Binder side chains on a Streptomyces methyltransferase

What surface does the binder cover? The target is a methyltransferase from Streptomyces, possibly one domain of it, and the binder is an 82-residue minibinder. The target's site combines a helix (T78, A79, L82, E83, A85, G86, R87), the loop after it (G89, L90, H91) and a strand (V93 to T97). R67 and R69 on another strand, H105 on a helix, and the loop residues D98 and D108 complete it. The surface is therefore greasy around L82 and V95, and charged around R69, R87, E94 and D98. All structures and binding outcomes here come from computation; none was measured in a laboratory.

Target sequence: MDWSAWHDQYDAADSWMARRLRTVQAHVRAALSDAPAGGLKVINLCAGEGRDLLDVLAEHPRRGDVRARLVELDPRNTAVALERAGRAGLHQVEVVTDDASLIDHYEDMTPADLVLICGVFGNITDADIEHTIAACNQLCKTGGTVIWTRHRAEPDRVPLICEWFEGQGFEPLWLSAPDTGFGVGVHRFVGAPQPLRRSIRLFEFVGYDVLRQAVAAESLGPNDPTPHDQRAAPGI

Starting binder sequence: DEEVPVKSSFDPETKKLTVNVSDLVPDGYYLAVQATKKDGKPIRQRALVVTKDSIDEDGNVEVLFNVPDDDYTVTVKAVKKR

Structure prediction before any mutation:
Amino acid sequence: MDWSAWHDQYDAADSWMARRLRTVQAHVRAALSDAPAGGLKVINLCAGEGRDLLDVLAEHPRRGDVRARLVELDPRNTAVALERAGRAGLHQVEVVTDDASLIDHYEDMTPADLVLICGVFGNITDADIEHTIAACNQLCKTGGTVIWTRHRAEPDRVPLICEWFEGQGFEPLWLSAPDTGFGVGVHRFVGAPQPLRRSIRLFEFVGYDVLRQAVAAESLGPNDPTPHDQRAAPGI
Amino acid sequence: DEEVPVKSSFDPETKKLTVNVSDLVPDGYYLAVQATKKDGKPIRQRALVVTKDSIDEDGNVEVLFNVPDDDYTVTVKAVKKR
């Protein structure tokens, strides 16, 4: 998939991706408003151009309290994120051009008040989704919030993702309805933070298209019709 | 194209970055700060505000640039706002 064309979908006013983005942004805004007084730490995995967080911070009353780290592999995306932060005057924002799956990038930002895992779960295996969720007790502060996204293409993994969070000391705060066509979830950590273990890889990036091809091949069993399926936007 | 090099100094022990902005119009620029390894790969990037209130009497902006201890170079450019 062309990364440039993928990101251009966020600019279309009523696209599936634009609606998902606005939903994420609304919950980022609420999480920052509801957070305790004082300094806040925010980490953003696979941040892309930073739209989820930086466009919210640009106008948020708590912007002066927020220290954020955005990790994104593509230097074209991190250049845009840096420009967004600079134009908004967000001097407590750090951008890291590297692999967001490497837990070491977050060591001095944990436990965090807000963890964004958006555009990630649709690009990794089910095993890595579960592994990443299990590691969130090393990232998130008690009372802190994780906001995540996942597409709902068959098989819809959103219910299972919610079960995994709840099994790891998170309680649900909000979940997008199935008829929206996307999964956005908001969970609050109510467990005890664990020390961050260095040198852990949270996930291996596979990519939405590769994962969808594997699903289609499974559905082509000897007695099954070919599912002609999802033109849905990938879950990056 | 709207980037201007600026004079800066970085103390890796204190993590204090000092950038001279005497030649810049306040509120017209932000500072793009990055630490890069010798292969050119950026490892940390940060944007700093240049406003009248952020400039000291010597024409400097001072901030902490908290990069990990490693072998890197810190560079600063002024980028014109649009």

How does the starting design sit there? Its strand 5 does most of the work. The binder's Q45 pairs backbone to backbone with the target's V95, packs against L82 and V95, and hydrogen-bonds to T97. R44 packs on V96 but lies near the like-charged R69. R46 hydrogen-bonds to the backbone of H91, A47 rests on A85, and V49 packs on G89 and H91. From strand 4, Y30 packs on G86, while R82, in a loop, packs on R87 despite the matching charge. This design is the first baseline.

Does the Y30H+R46Y variant represent an improvement in binding to the target? No, a large regression is predicted, and the baseline stays. Before the change, Y30 packs on G86 and R46 hydrogen-bonds to the backbone of H91. Afterwards the model cannot place the binder reliably, so neither new contact can be read. Both mutations remove an existing contact, and this variant cannot say which matters more.

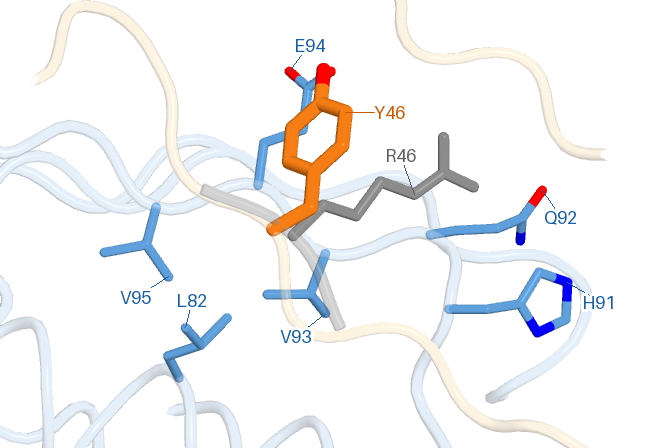
Close-up of R46Y laid onto the earlier design's pose, with the old side chain gray, the new one orange and target residues including H91 and E94 blue. Dashes in these pictures mark polar contacts in a single prediction; the discussion ignores those that don't recur across predictions.

Does Y30A bring about stronger binding than that of the baseline? No, binding is predicted to weaken greatly, and the mutation is dropped. Y30, on strand 4, packs on the target's G86; with alanine there, the predicted placement is no longer trustworthy. A likely reason is the loss of tyrosine's large aromatic ring, since alanine offers only a methyl group.

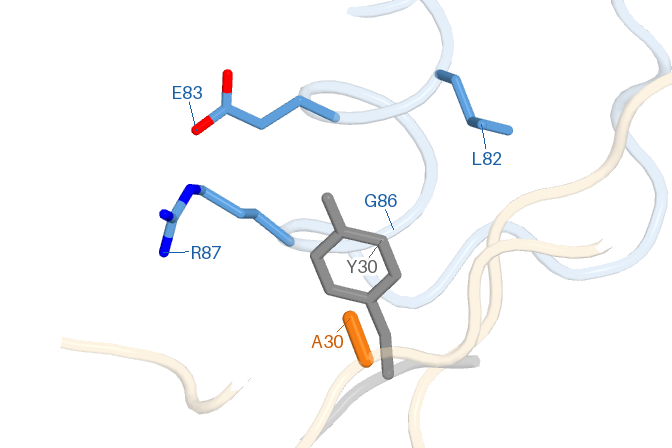
Close-up of Y30A laid onto the earlier design's pose, near the target's G86 and R87.

Does A47E+L48I compromise recognition of the target? Yes, recognition is predicted to be badly compromised, and the baseline is unchanged. Both residues are on strand 5, where A47 packs on the target's A85 and L48 makes only slight contact with H91. The variant has no dependable pose. Glutamate is larger than alanine and charged, which may suit a spot beside A85 poorly, but the pair does not separate its effect from that of L48I.

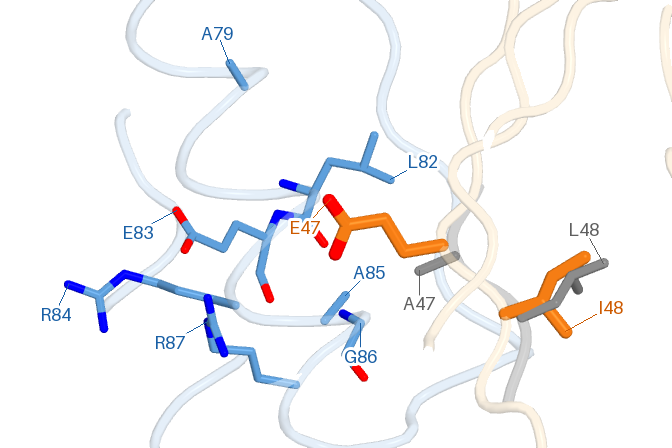
Close-up of A47E+L48I laid onto the earlier design's pose, near the target's L82, A85 and G86.

Does the A47N variant represent an improvement in binding to the target? No, a regression is predicted, and alanine stays. This time position 47 changes alone. A47's packing on A85 gives way to a model without a clear placement. Asparagine is bulkier and more polar than alanine, so the likely inference is that this spot favors something small.

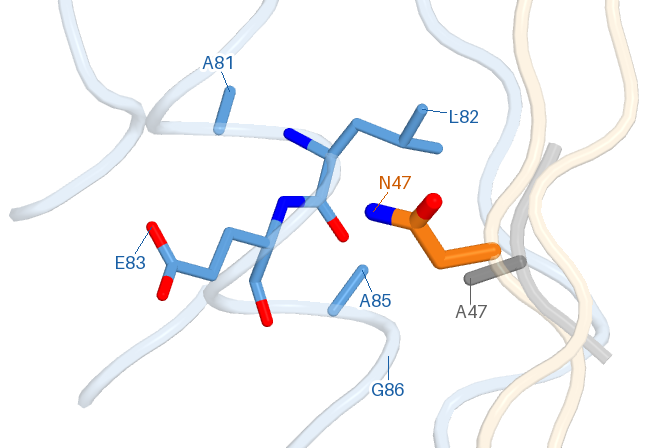
Close-up of A47N laid onto the earlier design's pose, near the target's L82, A85 and G86.

Does V63A bring about stronger binding than that of the baseline? Yes, stronger binding is predicted, and V63A is carried forward in a new baseline. Residue 63 is on strand 6 of the binder and has no steady contact with the target, either as valine or as alanine. The contacts therefore do not explain the gain.

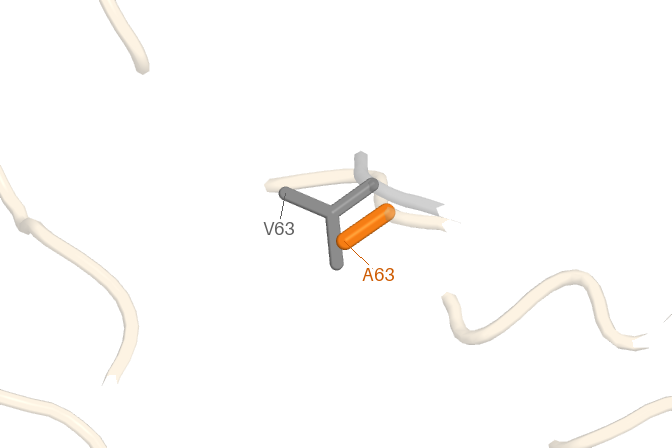
Close-up of V63A, with no target residue close enough to be drawn.

Does Q45M compromise recognition of the target? No, recognition is predicted to improve by a large margin, and Q45M joins the baseline. In the V63A design, Q45 on strand 5 hydrogen-bonds to the target's T78 and T97 and packs on L82. Methionine gives up those hydrogen bonds but packs on T78, L82 and V95, and the backbone pairing with V95 remains. P42 loses its packing on T97. The gain probably reflects a greasy side chain suiting the greasy L82 and V95.

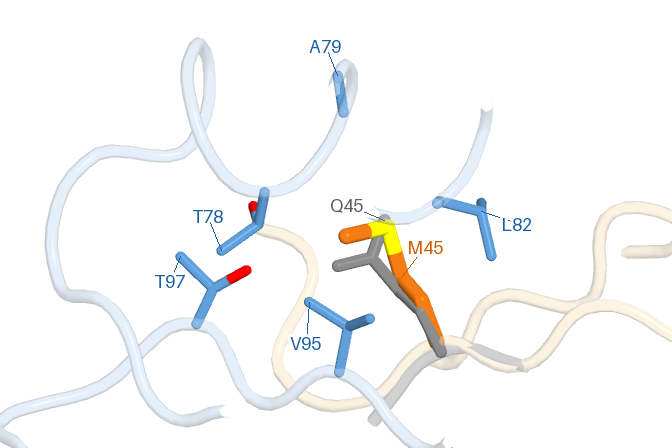
Close-up of Q45M, near the target's T78, L82 and V95.

Does the V49I+K81E variant represent an improvement in binding to the target? No, a large regression is predicted, and neither mutation is kept. Both positions are in loops. V49 packs on the target's G89 and H91, whereas I49 only grazes H91. K81's backbone hydrogen bond to R87 disappears, and so does Y30's packing on R87. The weaker result fits this broad loss of contact, but the blame cannot be divided between the two mutations.

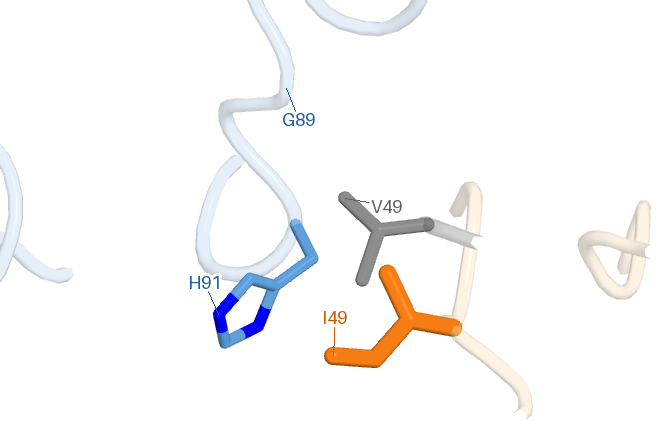
Close-up of V49I, near the target's G89 and H91.

Does Y30L bring about stronger binding than that of the baseline? No, binding is predicted to weaken greatly, and tyrosine remains. In the current baseline, Y30 packs on both G86 and R87 of the target. With leucine, the model finds no placement it can support. Leucine is greasy but has no aromatic ring, so grease alone is probably not enough here.

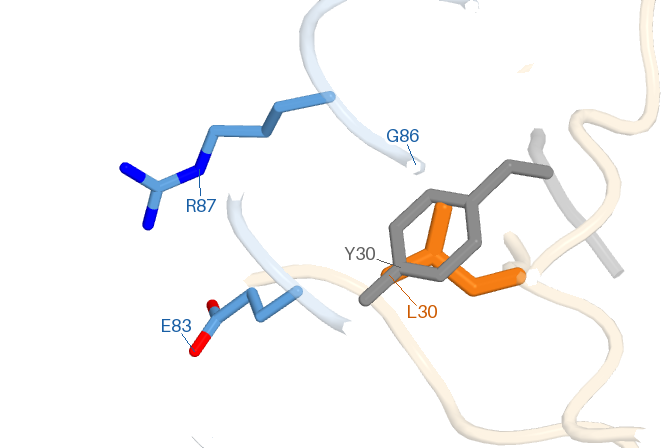
Close-up of Y30L, near the target's E83, G86 and R87.

Does P42T compromise recognition of the target? No, recognition is predicted to improve, and P42T is carried forward. P42, on strand 5, packs on the target's P75 and makes a hydrogen bond to T97 through its own backbone. T42 instead hydrogen-bonds to D98 and packs on it, while Y30 loses its packing on R87. A polar threonine probably suits the acidic D98 better than proline does.

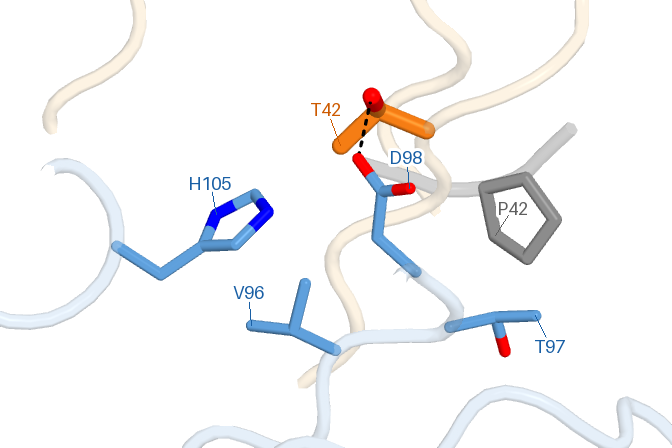
Close-up of P42T, with the old binder laid onto the new pose, near the target's T97 and D98.

Does the R82N variant represent an improvement in binding to the target? No; predicted binding is neither better nor worse, so the baseline stays. R82 is in a loop near the end of the binder, close to the target's R87, which carries the same charge. N82 removes that clash of charges but touches R87 only lightly. The like-charged pair probably costs little in this setting.

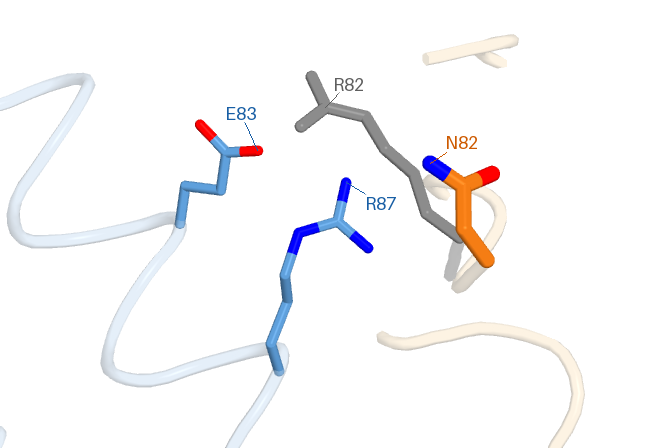
Close-up of R82N, near the target's E83 and R87.

Does Y30G bring about stronger binding than that of the baseline? No, a large loss of binding is predicted, and the mutation is rejected. Y30's packing on G86 vanishes, and G30 has no steady contact with the target. Glycine has no side chain to replace the aromatic ring, which is the likely reason for the loss.

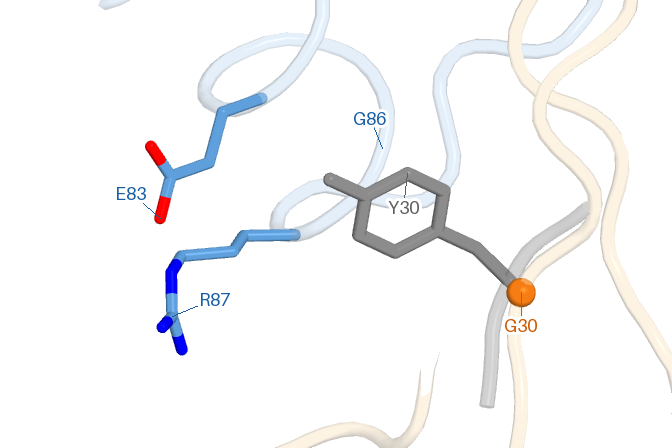
Close-up of Y30G, near the target's G86 and R87.

Does R46M compromise recognition of the target? Yes, recognition is predicted to be compromised, and arginine stays. On strand 5, R46 hydrogen-bonds to the backbone of H91 and packs on E94. M46 makes only slight contact with L82, H91 and V93. Elsewhere, N66 gains a hydrogen bond to D108, which does not rescue the variant. Methionine lacks arginine's positive charge, probably a poor trade beside the acidic E94.

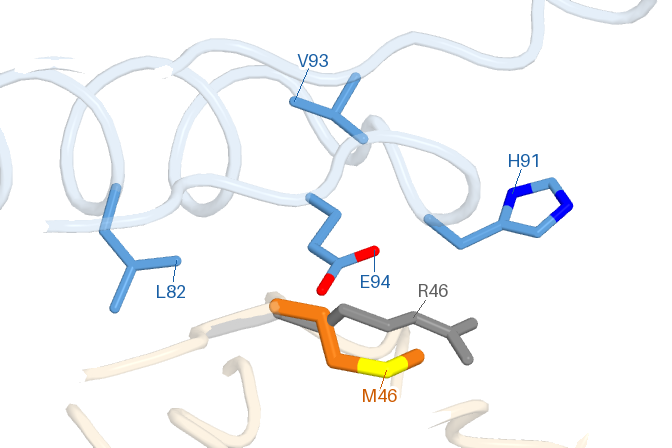
Close-up of R46M, near the target's H91 and E94.

Does the A47Y variant represent an improvement in binding to the target? No, a large regression is predicted, and alanine is kept. In this baseline, A47 lightly touches several target residues: L82, A85, G86, L90 and H91. With tyrosine, the modelled placement is no longer reliable. A small residue surrounded by so many neighbors probably leaves little room for a bulky ring.

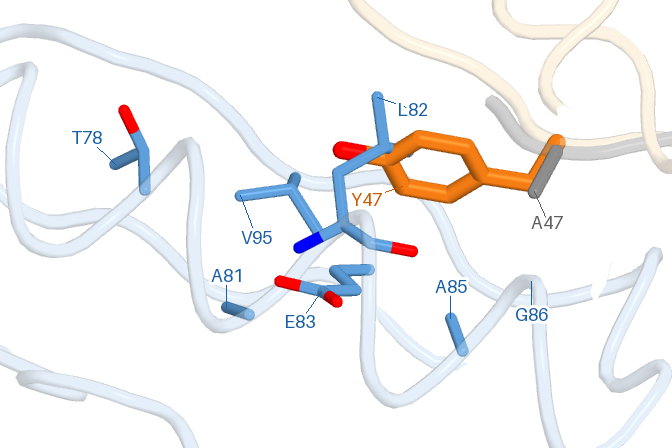
Close-up of A47Y laid onto the earlier design's pose, near the target's L82, A85 and G86.

Does F65L+N66T bring about stronger binding than that of the baseline? Yes, stronger binding is predicted, and both mutations enter the new baseline. They are neighbors in a loop. F65 touches E94 only slightly, and L65 has no steady contact. N66 has none to begin with, but T66 hydrogen-bonds to the target's R69 and E94. Those new bonds may account for the gain, though the two mutations were not tried apart.

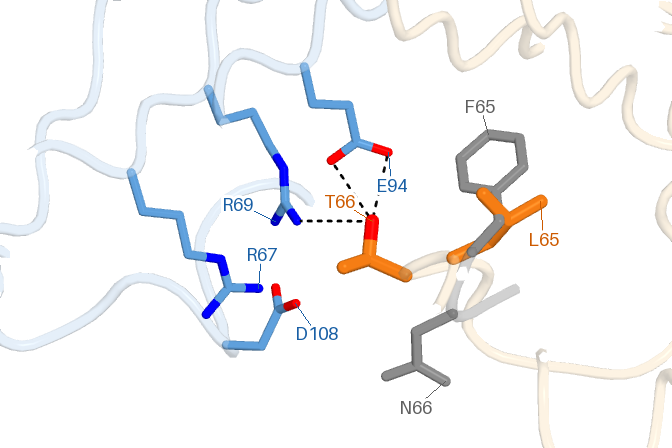
Close-up of F65L+N66T, near the target's R69 and E94.

Does V49P+K81I compromise recognition of the target? No, recognition is predicted to be unaffected, and the baseline stays. V49 packs on G89 and H91; P49 keeps H91 but loses G89. K81's faint contact with G86 and R87 disappears with isoleucine. Keeping the packing on H91 may be enough to hold binding level.

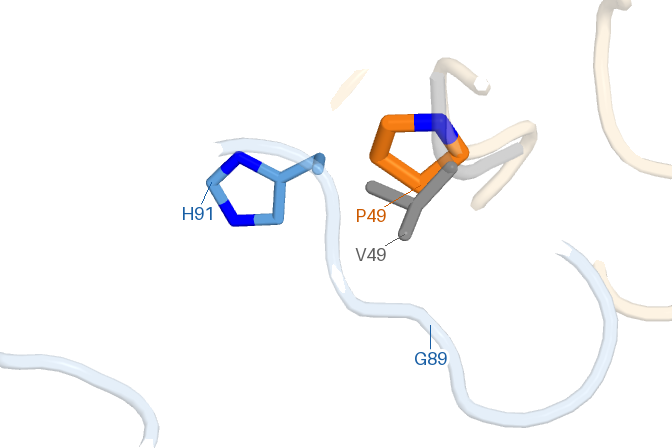
Close-up of V49P, near the target's G89 and H91.

Does the D53E+R82N variant represent an improvement in binding to the target? No; predicted binding is neither better nor worse, and neither mutation is adopted. Residue 53 is in a loop without steady target contact, before or after. At position 82, arginine and asparagine both touch R87 only lightly. K81 gains packing on R87, with no visible benefit.

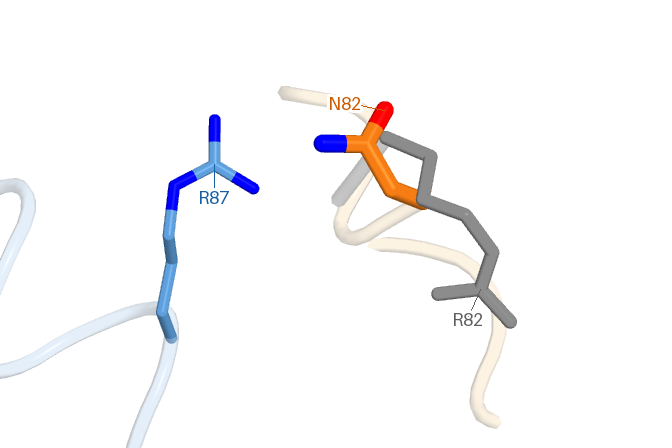
Close-up of R82N from the D53E+R82N variant, near the target's R87.

Does S54T bring about stronger binding than that of the baseline? No; predicted binding matches the baseline, which is retained. S54 is in a loop and has no steady contact with the target, and T54 has none either. A small change away from the interface gives the contacts no reason to shift.

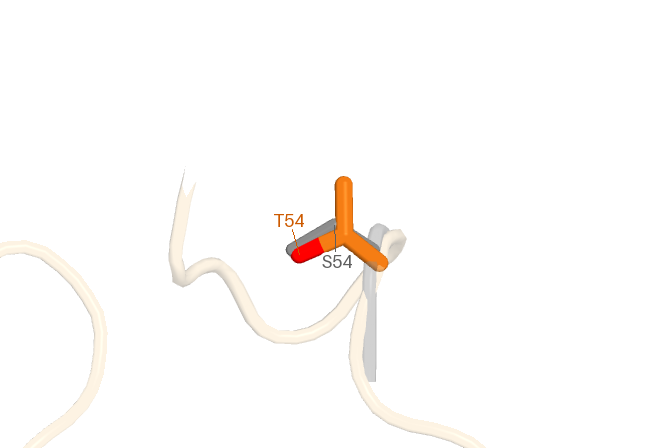
Close-up of S54T, with no target residue close enough to be drawn.

Does A32V compromise recognition of the target? Yes, recognition is predicted to be compromised, and alanine stays. A32, on strand 4, only brushes the target's L82, while V32 packs on it. Yet M45 loses its packing on V95, and V49 loses its packing on H91. The larger side chain probably gains one contact at the expense of others.

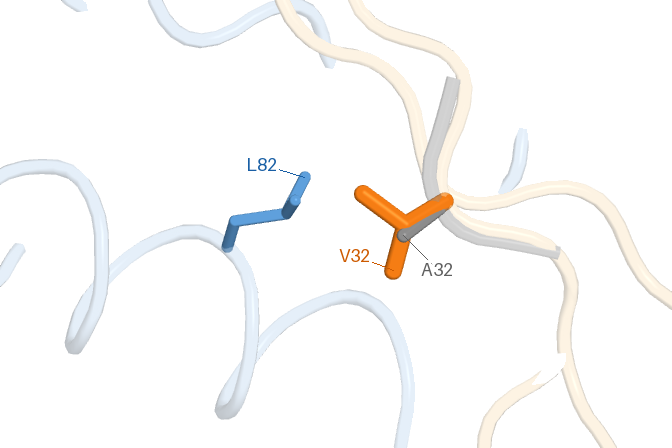
Close-up of A32V, near the target's L82.

Which design is the overall best? It is the baseline carrying P42T, Q45M, V63A, F65L and N66T, and its predicted binding is far better than that of the starting design.

Final binder sequence: DEEVPVKSSFDPETKKLTVNVSDLVPDGYYLAVQATKKDGKTIRMRALVVTKDSIDEDGNVEALLTVPDDDYTVTVKAVKKR

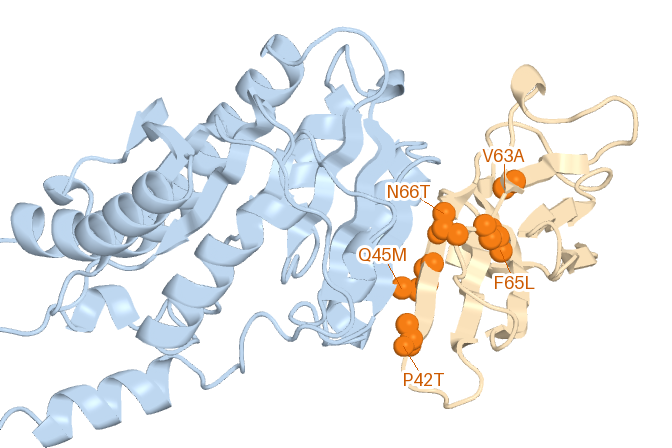
The whole final complex, with the target pale blue, the binder pale orange and the side chains that differ from the start shown as orange spheres.

What does this target want from a binder? The predictions favor a strand whose backbone pairs with the target's V95 and T97, with side chains matched to each neighbor. Position 45 wants a greasy, flexible residue such as methionine against T78, L82 and V95. Position 42 does well with a small polar residue that can bond to D98. Position 46 favors arginine, which reaches the backbone of H91 and lies against E94.

Where is there least freedom? Position 30 favors tyrosine against G86: alanine, leucine and glycine all fare much worse alone, and histidine failed alongside R46Y. Position 47 favors alanine: asparagine and tyrosine both lose alone, as does glutamate alongside L48I. Larger residues are best avoided there, and valine at position 32 also looks unhelpful.

What remains uncertain? Threonine at 66 looks useful for reaching R69 and E94, but it was tried only with F65L. At position 49, packing on H91 seems worth keeping, though both tests there also changed K81. Position 82 tolerates arginine or asparagine. V63A shows that a predicted gain can also come from a residue away from the interface, for reasons the contacts do not reveal.